# Substitutions in an antibody Fv against a Rhodobacterales aryl-sulfate sulfotransferase

The starting design is an antibody Fv modelled against a largely helical patch of an aryl-sulfate sulfotransferase from Rhodobacterales. Every structure and effect on binding reported here comes from computation, not experiment.

Target sequence: MRPRKRSLILNGHNTSVSLEDLFWEELKNIAKEEELSINQLVAKIDESRNFEKSGLATELREFVLKHHLKKK

Starting design: VH: QVQLVQSGAEVKKPGASVKVSCKASGYTFTSGAINWMRQAPGQGLEWMGWIKTRTGRTTYADKFQGRVTFTLDTSISTAYMELSRLRSDDTAVYYCARELMVSWFSRLFDIWGQGTLVTVSS VL: DVVMTQSPLSLPVTLGQPASISCRSSQSYLSQNRKLQLHWYLQKPGQSPQLLIYEASNRFSGVPDRFSGSGSGTDFTLKISRVEAEDVGVYYCMQEVMFLYTFGQGTKLEIK

Folding the sequences together gives this model.
């Protein structure tokens, strides 16, 4: 599955991230479960990451995986 | 008037369980999570977890996982916290709090119950 | 695990003088710039806690402007420009990361 550009508004600023459909759809499902907009969820993940060690797309994929593993 | 009213003080023996109630009024109960905190005498606040009032989904702090259970009765806008296998170091004031989206980014505790003293002694 | 360390743990202050409380979070789970994750609560004697400052520097509704917050990264500060009798209580910093919450151990502010 190829990554696709996803438009976002993070804390009032336009940006984008490239994510595969599987990760993007699961991220939207997690946002619904947490009663957040997709922008709010991504903003919270972005705020928690270490910019020196990973990019936003990497952190979003890791978040989705960790969330799924904890749910089991 | 938005408020959370908790059940009264309890005295328990070690090994027992306690169930504290938290009744909400003045707002839509299913609009956000209820969080639970405790405070041992002379000690600081400790977060125990939350329950989503719309779905019943829970998250427990690691320290309490396996001993605490949060439940709801939405027909009476009430949340419950049950702590089992009580020990003397579970003596504390237990608080419920409403979670509010205070900004675009943060959900924090704006309204707290009055607290419920649970004393665990032999 | 996140550890929130406050200093001082006890803060006697003369009425009308400034007060300053520090909060430091552990490096294990934080990046350099965590303003949005750091909040302050006040618990007055005999009362439930109340939200004071959110996202490092924003005063919650009804909080007097003598309270201010600042900081970034791992180090955050709450300041009271002129302490009043009603400011007595225990001040807690709290970190929120993905709706998991951790309180500092508290700073007891007293009038001396």
């Amino acid at each position: 599955m190829r990554p696709r550009k996803r438009s976002l508004i993070l804390n009032g600023h336009n940006t984008s991230v490239s994510l595969e459909d599987l990760f993007w759809e699961e991220l939207k499902n997690i946002a619904k479960e947490e009663e957040l907009s997709i922008n709010q969820l991504v903003a919270k993940i972005d705020e928690s990451r270490n910019f020196e060690k990973s990019g936003l797309a990497t952190e979003l994929r890791e978040f989705v995986l960790k969330h799924h593993l904890k749910k089991k | 008037q938005v408020q959370l009213v908790q059940s009264g003080a309890e005295v328990k023996k070690p090994g027992a369980s306690v169930k504290v109630s938290c009744k909400a009024s003045g707002y839509t109960f299913t609009s956000g999570a209820i969080n639970w905190m405790r405070q041992a005498p002379g000690q600081g606040l400790e977060w125990m977890g939350w329950i989503k009032t719309r779905t019943g989904r829970t998250t427990y702090a690691d320290k309490f996982q396996g001993r605490v259970t949060f439940t709801l009765d939405t027909s009476i806008s009430t949340a419950y916290m049950e702590l089992s296998r009580l020990r003397s170091d579970d003596t504390a004031v237990y608080y419920c709090a409403r979670e509010l989206m205070v900004s675009w980014f943060s959900r924090l505790f704006d309204i707290w119950g009055q607290g419920t003293l649970v004393t665990v002694s032999s | 695990d996140v550890v929130m360390t406050q200093s001082p743990l006890s803060l006697p202050v003369t009425l009308g003088q400034p007060a300053s409380i520090s909060c430091r979070s552990s490096q294990s789970y934080l990046s350099q710039n965590r303003k949005l994750q750091l909040h302050w609560y006040l618990q007055k004697p005999g009362q439930s806690p109340q939200l004071l400052i959110y996202e490092a520097s924003n005063r919650f509704s009804g909080v007097p402007d003598r309270f201010s917050g600042s900081g970034s990264g791992t180090d955050f500060t709450l300041k009271i420009s002129r302490v009043e009798a009603e400011d007595v209580g225990v001040y807690y910093c709290m970190q929120e990361v993905m709706f998991l919450y951790t309180f500092g151990q508290g700073t007891k502010l007293e009038i001396k």

Numbering is sequential along each chain. Heavy-chain Lys52, Arg57 and Arg107 form salt bridges with target Glu34, and heavy-chain Arg54 pairs with target Glu35. Heavy-chain Trp104 and Phe105 lie along the target from Asn39 to Glu47. Light-chain Glu96 pairs with target Lys44, while light-chain Met98 and Phe99 together cover that lysine and the target's hydrophobic Leu36, Ile45 and Phe63. Each variant is compared with the parent sequence, the best design up to that point.

## 1. Heavy-chain Trp104Pro

Introducing Trp104Pro into CDR-H3 greatly raises predicted affinity. The tryptophan lay against target Asn39, Gln40 and Ala43; in a shifted pose, the proline meets target Leu36 and Gln40 and makes a backbone hydrogen bond to Lys44. Heavy-chain Arg57 moves its salt bridge from target Glu34 to Glu33. A smaller, more rigid residue may let the whole Fv settle more favorably. The substitution is carried forward.

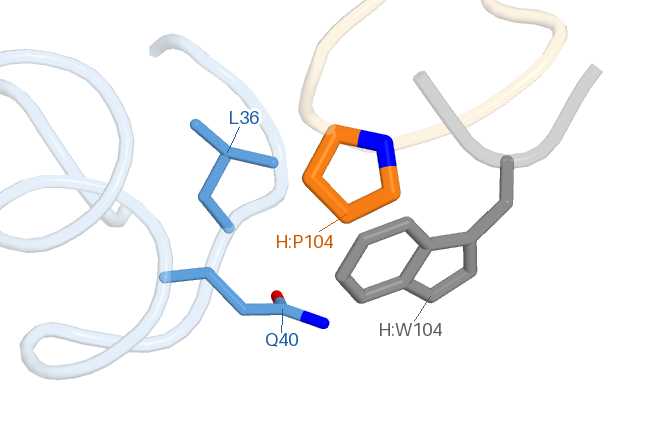
Heavy-chain Trp104Pro beside target Leu36 and Gln40 (blue), with the old side chain (gray) and the new (orange) overlaid in the new pose. Only one of the repeated predictions is pictured each time, with dashes for its possible hydrogen bonds; the text counts only contacts that most of the models share.

## 2. Light-chain Asn33Tyr

Asn33Tyr in CDR-L1 decreases computed affinity and is not kept. The asparagine hydrogen-bonds to target Glu47, whereas the tyrosine lies against target Glu34, Phe63 and His67 in a different pose. These contacts, including a hydrogen bond to that histidine, apparently do not compensate for the lost arrangement.

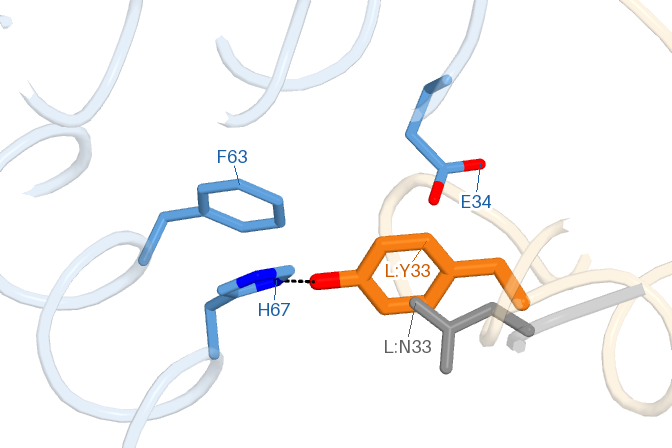
Light-chain Asn33Tyr with target Glu34, Phe63 and His67, the parent overlaid on the new pose.

## 3. Heavy-chain Thr58Tyr

Against the parent sequence, Thr58Tyr in CDR-H2 is predicted to be about equivalent. A hydrogen bond to the backbone of target Lys72 gives way to packing against the same residue, seemingly an even trade at the target's C-terminus. Threonine stays.

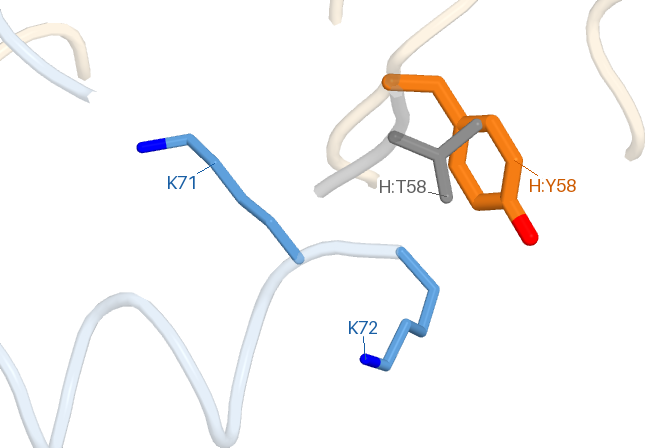
Heavy-chain Thr58Tyr beside target Lys71 and Lys72.

## 4. Light-chain Asn33Ile

Introducing Asn33Ile sharply lowers modelled affinity. The isoleucine side chain cannot hydrogen-bond to target Glu47 and finds no lasting partner. The pose shifts, and heavy-chain Arg57 loses its packing against target Glu33. Together with the tyrosine result, this suggests that a small polar residue suits the position, and asparagine is retained.

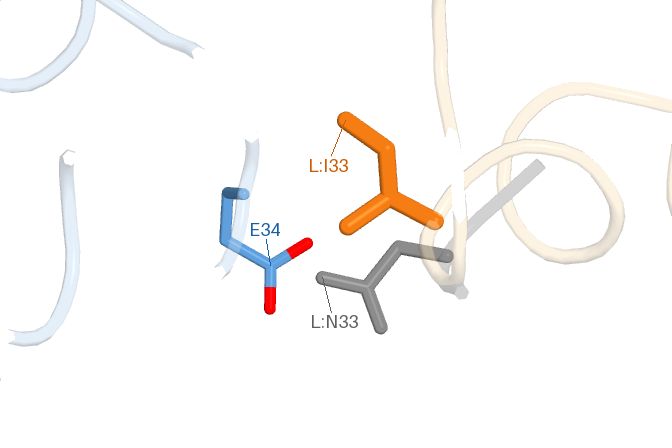
Light-chain Asn33Ile with target Glu34, the parent overlaid on the new pose.

## 5. Heavy-chain Thr58Gln with light-chain Tyr29Gln/Asn33Lys/Phe99Tyr

These substitutions greatly decrease predicted affinity and are discarded. In the parent, light-chain Phe99 sits among target Glu34, Leu36, Leu41, Lys44 and Phe63, a partly hydrophobic site that might resist an added hydroxyl. The light-chain asparagine that bonds to target Glu47 is also replaced. The variant cannot be placed reliably on the target, so the cause is unresolved.

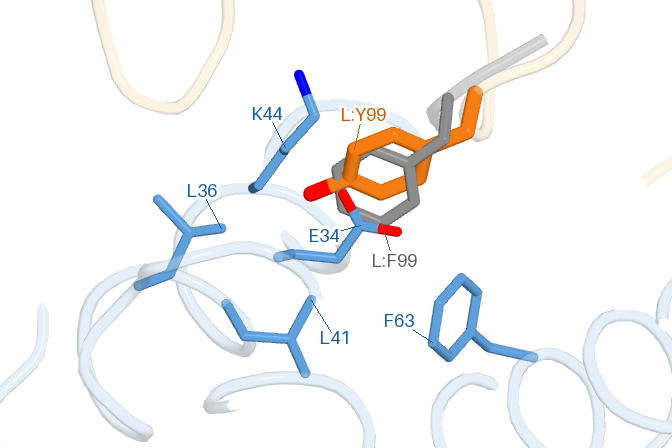
Light-chain Phe99Tyr laid onto the parent's pose, among target Glu34, Leu36, Leu41, Lys44 and Phe63.

## 6. Heavy-chain Ala33Lys

Compared with the parent sequence, Ala33Lys in CDR-H1 is predicted to bind better. Alanine makes no persistent contact, but lysine reaches target Glu34 and forms a salt bridge. Heavy-chain Lys52 switches from target Glu34 to Glu35, which loses its hydrogen bond with the backbone of heavy-chain Gly32. The gain plausibly reflects fuller charge pairing across this acidic patch. The substitution is carried forward.

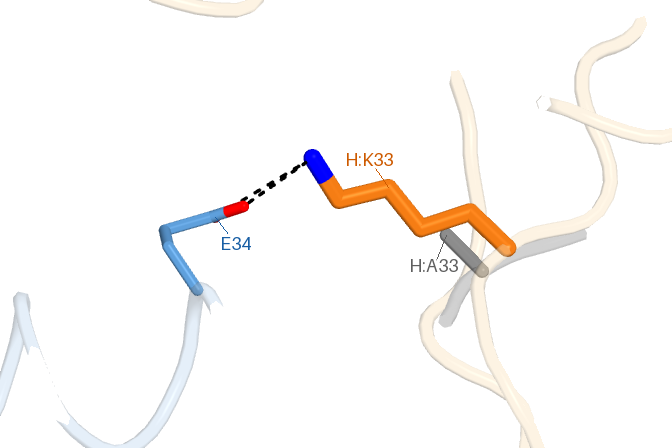
Heavy-chain Ala33Lys beside target Glu34.

## 7. Heavy-chain Arg57Thr

Introducing Arg57Thr into CDR-H2 roughly maintains computed affinity. In the current parent, the arginine forms salt bridges with target Glu33 and Glu34, hydrogen-bonds to His67 and rests against Lys71. Threonine keeps only the last of these, and the contacts do not explain why the loss costs so little. The parent stands.

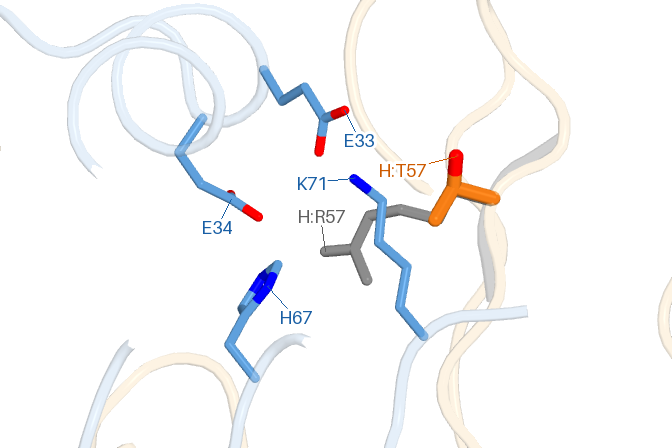
Heavy-chain Arg57Thr with target Glu33, Glu34, His67 and Lys71.

## 8. Heavy-chain Arg57Asn/Pro104Ala/Arg107His with light-chain Glu96Asp

This combination sharply decreases expected affinity and is dropped. No dependable pose emerges. The parent's salt bridges from heavy-chain Arg107 to target Glu34 and from light-chain Glu96 to target Lys44 may both suffer, since histidine is mostly neutral and aspartate is shorter than glutamate. Neither substitution is isolated here.

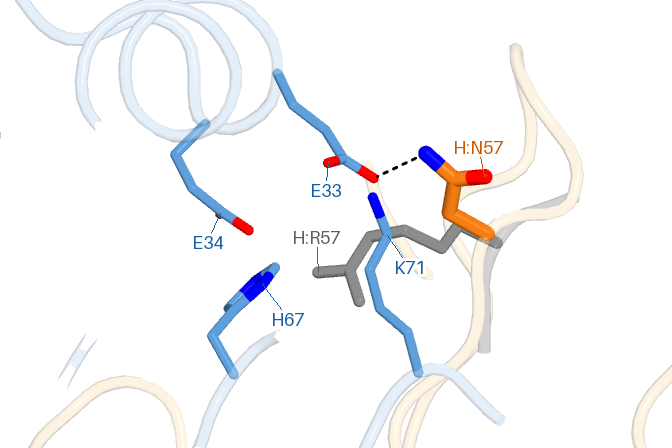
Heavy-chain Arg57Asn with target Glu33, Glu34, His67 and Lys71.

## 9. Light-chain Met98Trp

Met98Trp in CDR-L3 is about level with the parent sequence in predicted binding. Tryptophan keeps methionine's contacts with target Ile45 and Phe63 but exchanges Lys44 and Ser48 for Glu62, while light-chain Phe99 loses touch with target Leu36. The site seems to accept a larger hydrophobic group without rewarding it, and the substitution is not adopted.

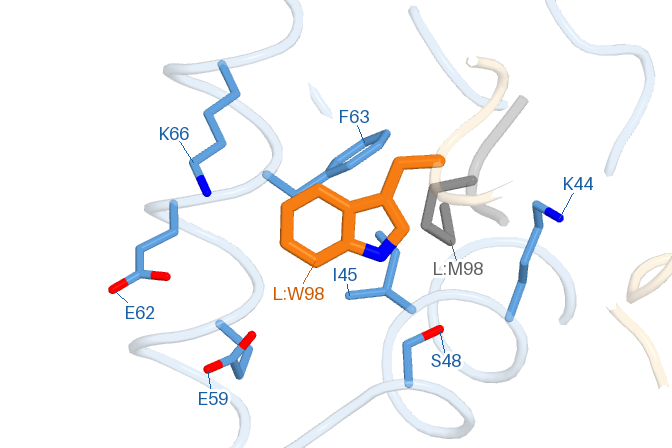
Light-chain Met98Trp among target residues including Lys44, Ile45, Ser48, Glu62 and Phe63.

## 10. Light-chain Glu96Ala

Introducing Glu96Ala into CDR-L3 greatly lowers predicted affinity. The salt bridge to target Lys44 disappears, and alanine offers no stable contact in its place. Packing is also lost between heavy-chain Phe105 and target Glu47, and between light-chain Leu30 and target Phe51. The target lysine, flanked by hydrophobic binder side chains, probably needs a countercharge. Glutamate stays.

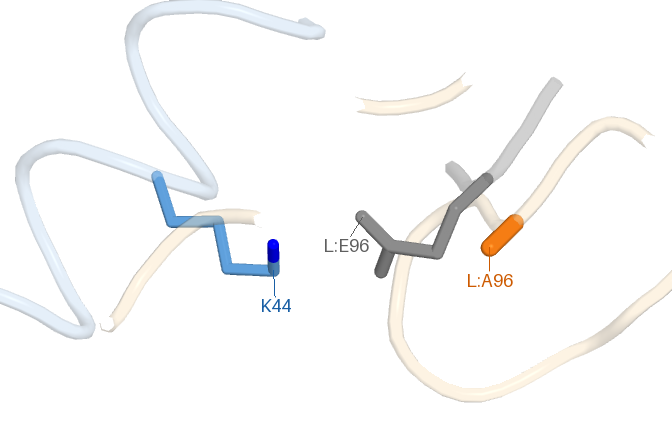
Light-chain Glu96Ala beside target Lys44.

## 11. Heavy-chain Phe105Tyr with light-chain Tyr29Asn/Glu96Gln/Phe99Pro

Together these substitutions steeply decrease modelled affinity, leaving the binding mode uncertain and the parent in place. Glutamine removes the charge facing target Lys44, and proline removes the ring that met target Leu36, Leu41 and Phe63. Either could contribute, but their effects cannot be separated from the other changes.

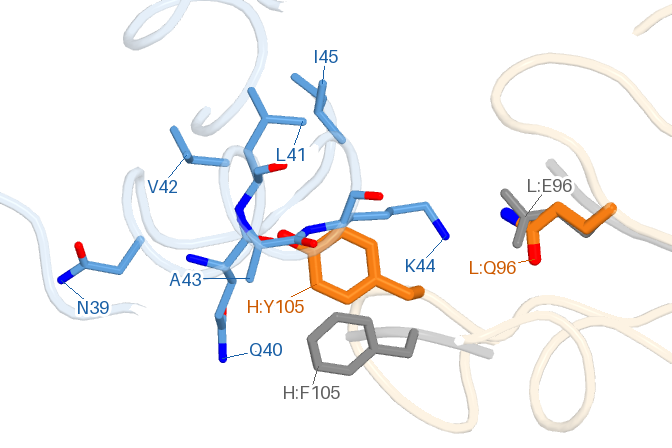
Heavy-chain Phe105Tyr and light-chain Glu96Gln laid onto the parent's pose, beside target Asn39 through Ile45.

## 12. Heavy-chain Lys33Arg with light-chain Ser31Gly/Asn33Arg/Glu96Ser

Relative to the parent sequence, this variant is computed to bind far worse and is set aside. It replaces light-chain Ser31 and Asn33, which both touch target Glu47, and again removes the acidic partner of target Lys44. With no trustworthy model of the complex, these remain only possible causes.

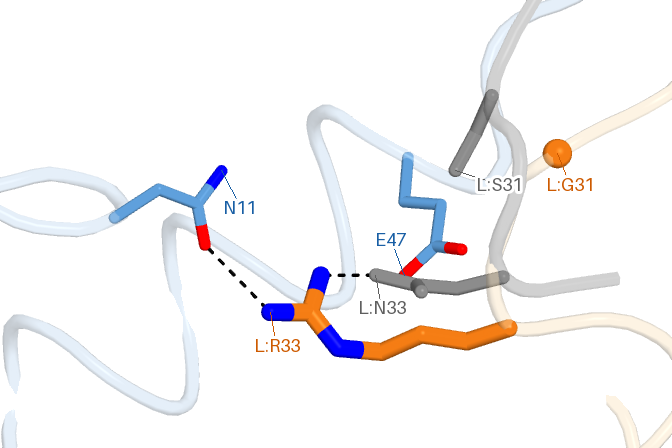
Light-chain Ser31Gly/Asn33Arg with target Asn11 and Glu47.

## 13. Heavy-chain Arg107Tyr

Introducing Arg107Tyr into CDR-H3 strongly lowers predicted affinity. Arginine holds target Glu34 through a salt bridge and a hydrogen bond to its backbone. The neutral tyrosine only grazes target Lys44, Glu47 and Ser48 in a different pose. The arginine is kept, and appears to anchor the Fv despite lying near the like charge of target Lys44.

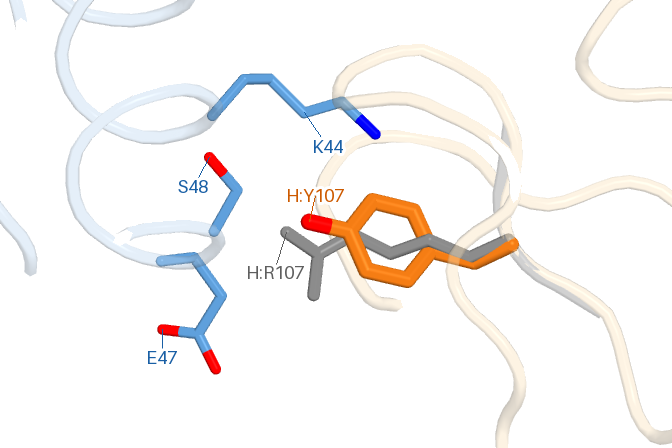
Heavy-chain Arg107Tyr with target Lys44, Glu47 and Ser48, the parent overlaid on the new pose.

## 14. Heavy-chain Arg57Tyr

Arg57Tyr leaves computed affinity essentially unchanged and is not adopted. Tyrosine preserves packing against target Glu33 and Lys71 but gives up the salt bridges, and light-chain Asn33 loses its hydrogen bond to target Glu47. As with threonine, charge here seems dispensable, perhaps because other basic residues already serve the acidic patch.

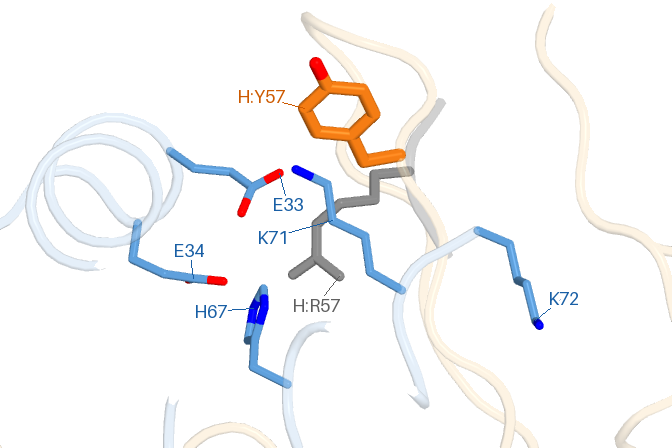
Heavy-chain Arg57Tyr with target Glu33, Glu34, His67, Lys71 and Lys72.

## 15. Heavy-chain Arg107Tyr with light-chain Tyr29Gly/Ser31Tyr/Leu100Tyr

This variant is predicted to bind worse than the parent sequence, which is retained. Heavy-chain position 107 again loses its hold on target Glu34. Light-chain Tyr31 lies against target Ser48, Arg49 and Asn50, and light-chain Gln32 gains contact with target Glu47. The penalty is smaller than for Arg107Tyr alone, so the light-chain substitutions may collectively offset part of it.

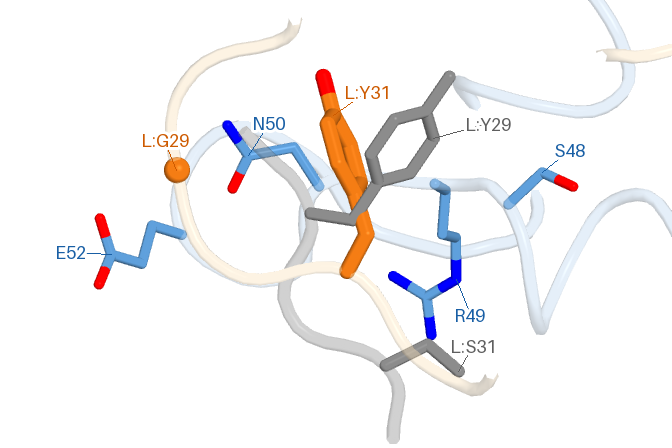
Light-chain Tyr29Gly/Ser31Tyr with target Ser48, Arg49, Asn50 and Glu52, the parent overlaid on the new pose.

## 16. Heavy-chain Ser31Thr/Phe105Leu with light-chain Glu96Pro/Leu100Phe

Introducing this set greatly lowers expected affinity, and it is discarded. Proline cannot supply the salt bridge to target Lys44 and may distort CDR-L3, while leucine replaces the ring lying along target Ala43, Lys44 and Glu47. The variant's placement is too uncertain to show which matters.

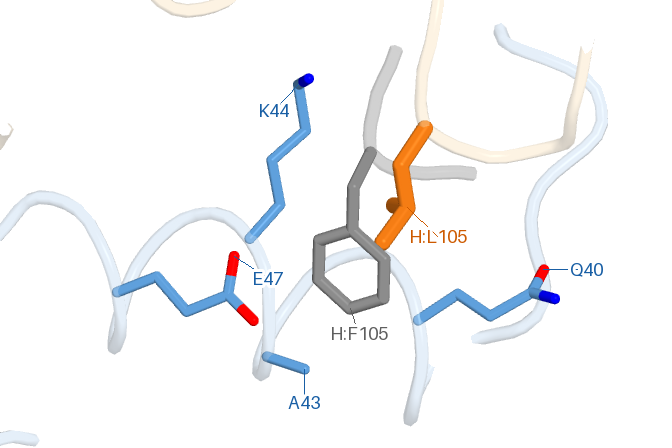
Heavy-chain Phe105Leu with target Gln40, Ala43, Lys44 and Glu47.

## 17. Heavy-chain Gly32Leu/Lys33Tyr/Arg107Tyr with light-chain Leu30Val

These substitutions sharply decrease predicted affinity and are not kept. The salt bridges from heavy-chain Lys33 and Arg107 to target Glu34 vanish, and both tyrosines meet target Lys70 in a different pose. The new leucine and valine make no sustained contact. The result is consistent with a need for positive charge at target Glu34.

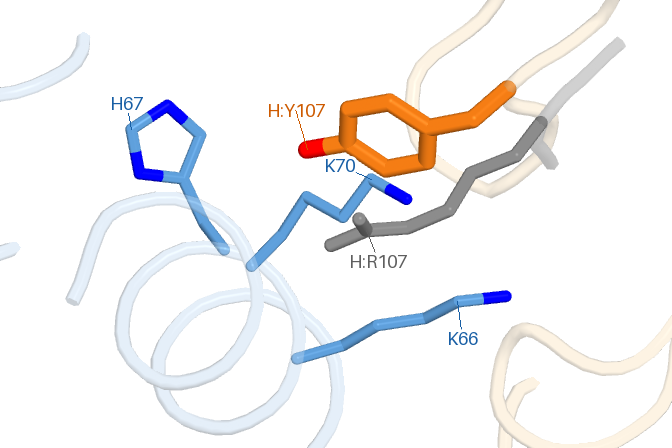
Heavy-chain Arg107Tyr with target Lys66, His67 and Lys70, the parent overlaid on the new pose.

## 18. Heavy-chain Ser31Arg/Pro104Thr/Phe105Tyr with light-chain Met98Leu

Against the parent sequence, this variant is predicted to bind better, and all its substitutions are kept. Heavy-chain Thr104 gives up proline's contact with target Leu36 but hydrogen-bonds to Gln40. Heavy-chain Tyr105 preserves the ring's packing while adding a hydrogen bond to target Asn11 and a backbone hydrogen bond to Lys44. Light-chain Leu98 keeps methionine's partners, and heavy-chain Arg31, like serine, only brushes target Glu35. The added hydrogen bonds may explain the gain, although no substitution is tested alone.

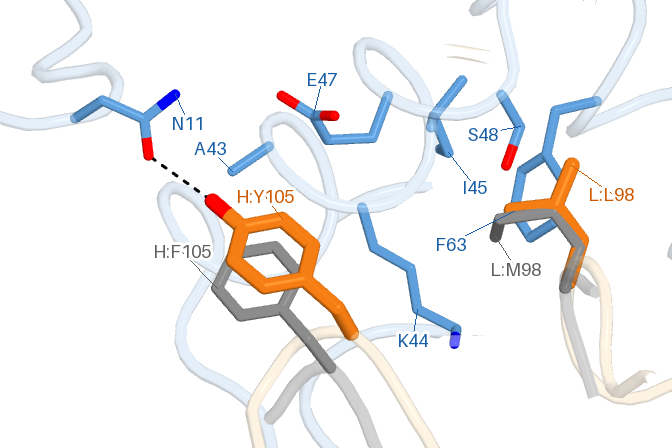
Light-chain Met98Leu and heavy-chain Phe105Tyr with target residues including Asn11, Lys44, Ile45, Glu47 and Phe63.

## The best design and what the target favors

Variant 18 is the best overall and is predicted to bind far better than the start, with a confidently modelled interface. It carries heavy-chain Ser31Arg/Ala33Lys/Trp104Thr/Phe105Tyr and light-chain Met98Leu.

Final design: VH: QVQLVQSGAEVKKPGASVKVSCKASGYTFTRGKINWMRQAPGQGLEWMGWIKTRTGRTTYADKFQGRVTFTLDTSISTAYMELSRLRSDDTAVYYCARELMVSTYSRLFDIWGQGTLVTVSS VL: DVVMTQSPLSLPVTLGQPASISCRSSQSYLSQNRKLQLHWYLQKPGQSPQLLIYEASNRFSGVPDRFSGSGSGTDFTLKISRVEAEDVGVYYCMQEVLFLYTFGQGTKLEIK

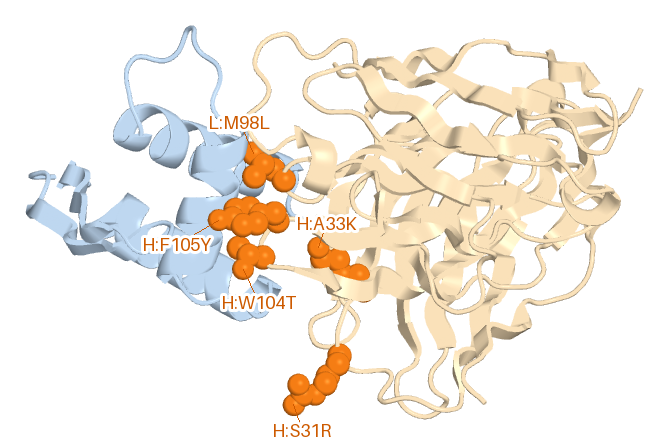
The final complex, with the target pale blue, the binder pale orange and side chains that differ from the start as orange spheres.

The predictions chiefly favor complementary charge: arginine at heavy-chain 107 and lysine at heavy-chain 33 facing target Glu34, and glutamate at light-chain 96 facing target Lys44. They also favor a compact residue at heavy-chain 104 beside target Gln40 and a small polar one at light-chain 33 beside target Glu47. The best models keep an aromatic ring at heavy-chain 105 along the target helix, and hydrophobic residues at light-chain 98 and 99 over target Leu41, Ile45 and Phe63, though the evidence for these is less direct.

Heavy-chain 57 and 58 tolerate the single substitutions tried, so not every modelled salt bridge or hydrogen bond carries weight. The predictions argue against removing the charge at light-chain 96 or heavy-chain 107, placing tryptophan at heavy-chain 104, or putting a bulky hydrophobic residue at light-chain 33.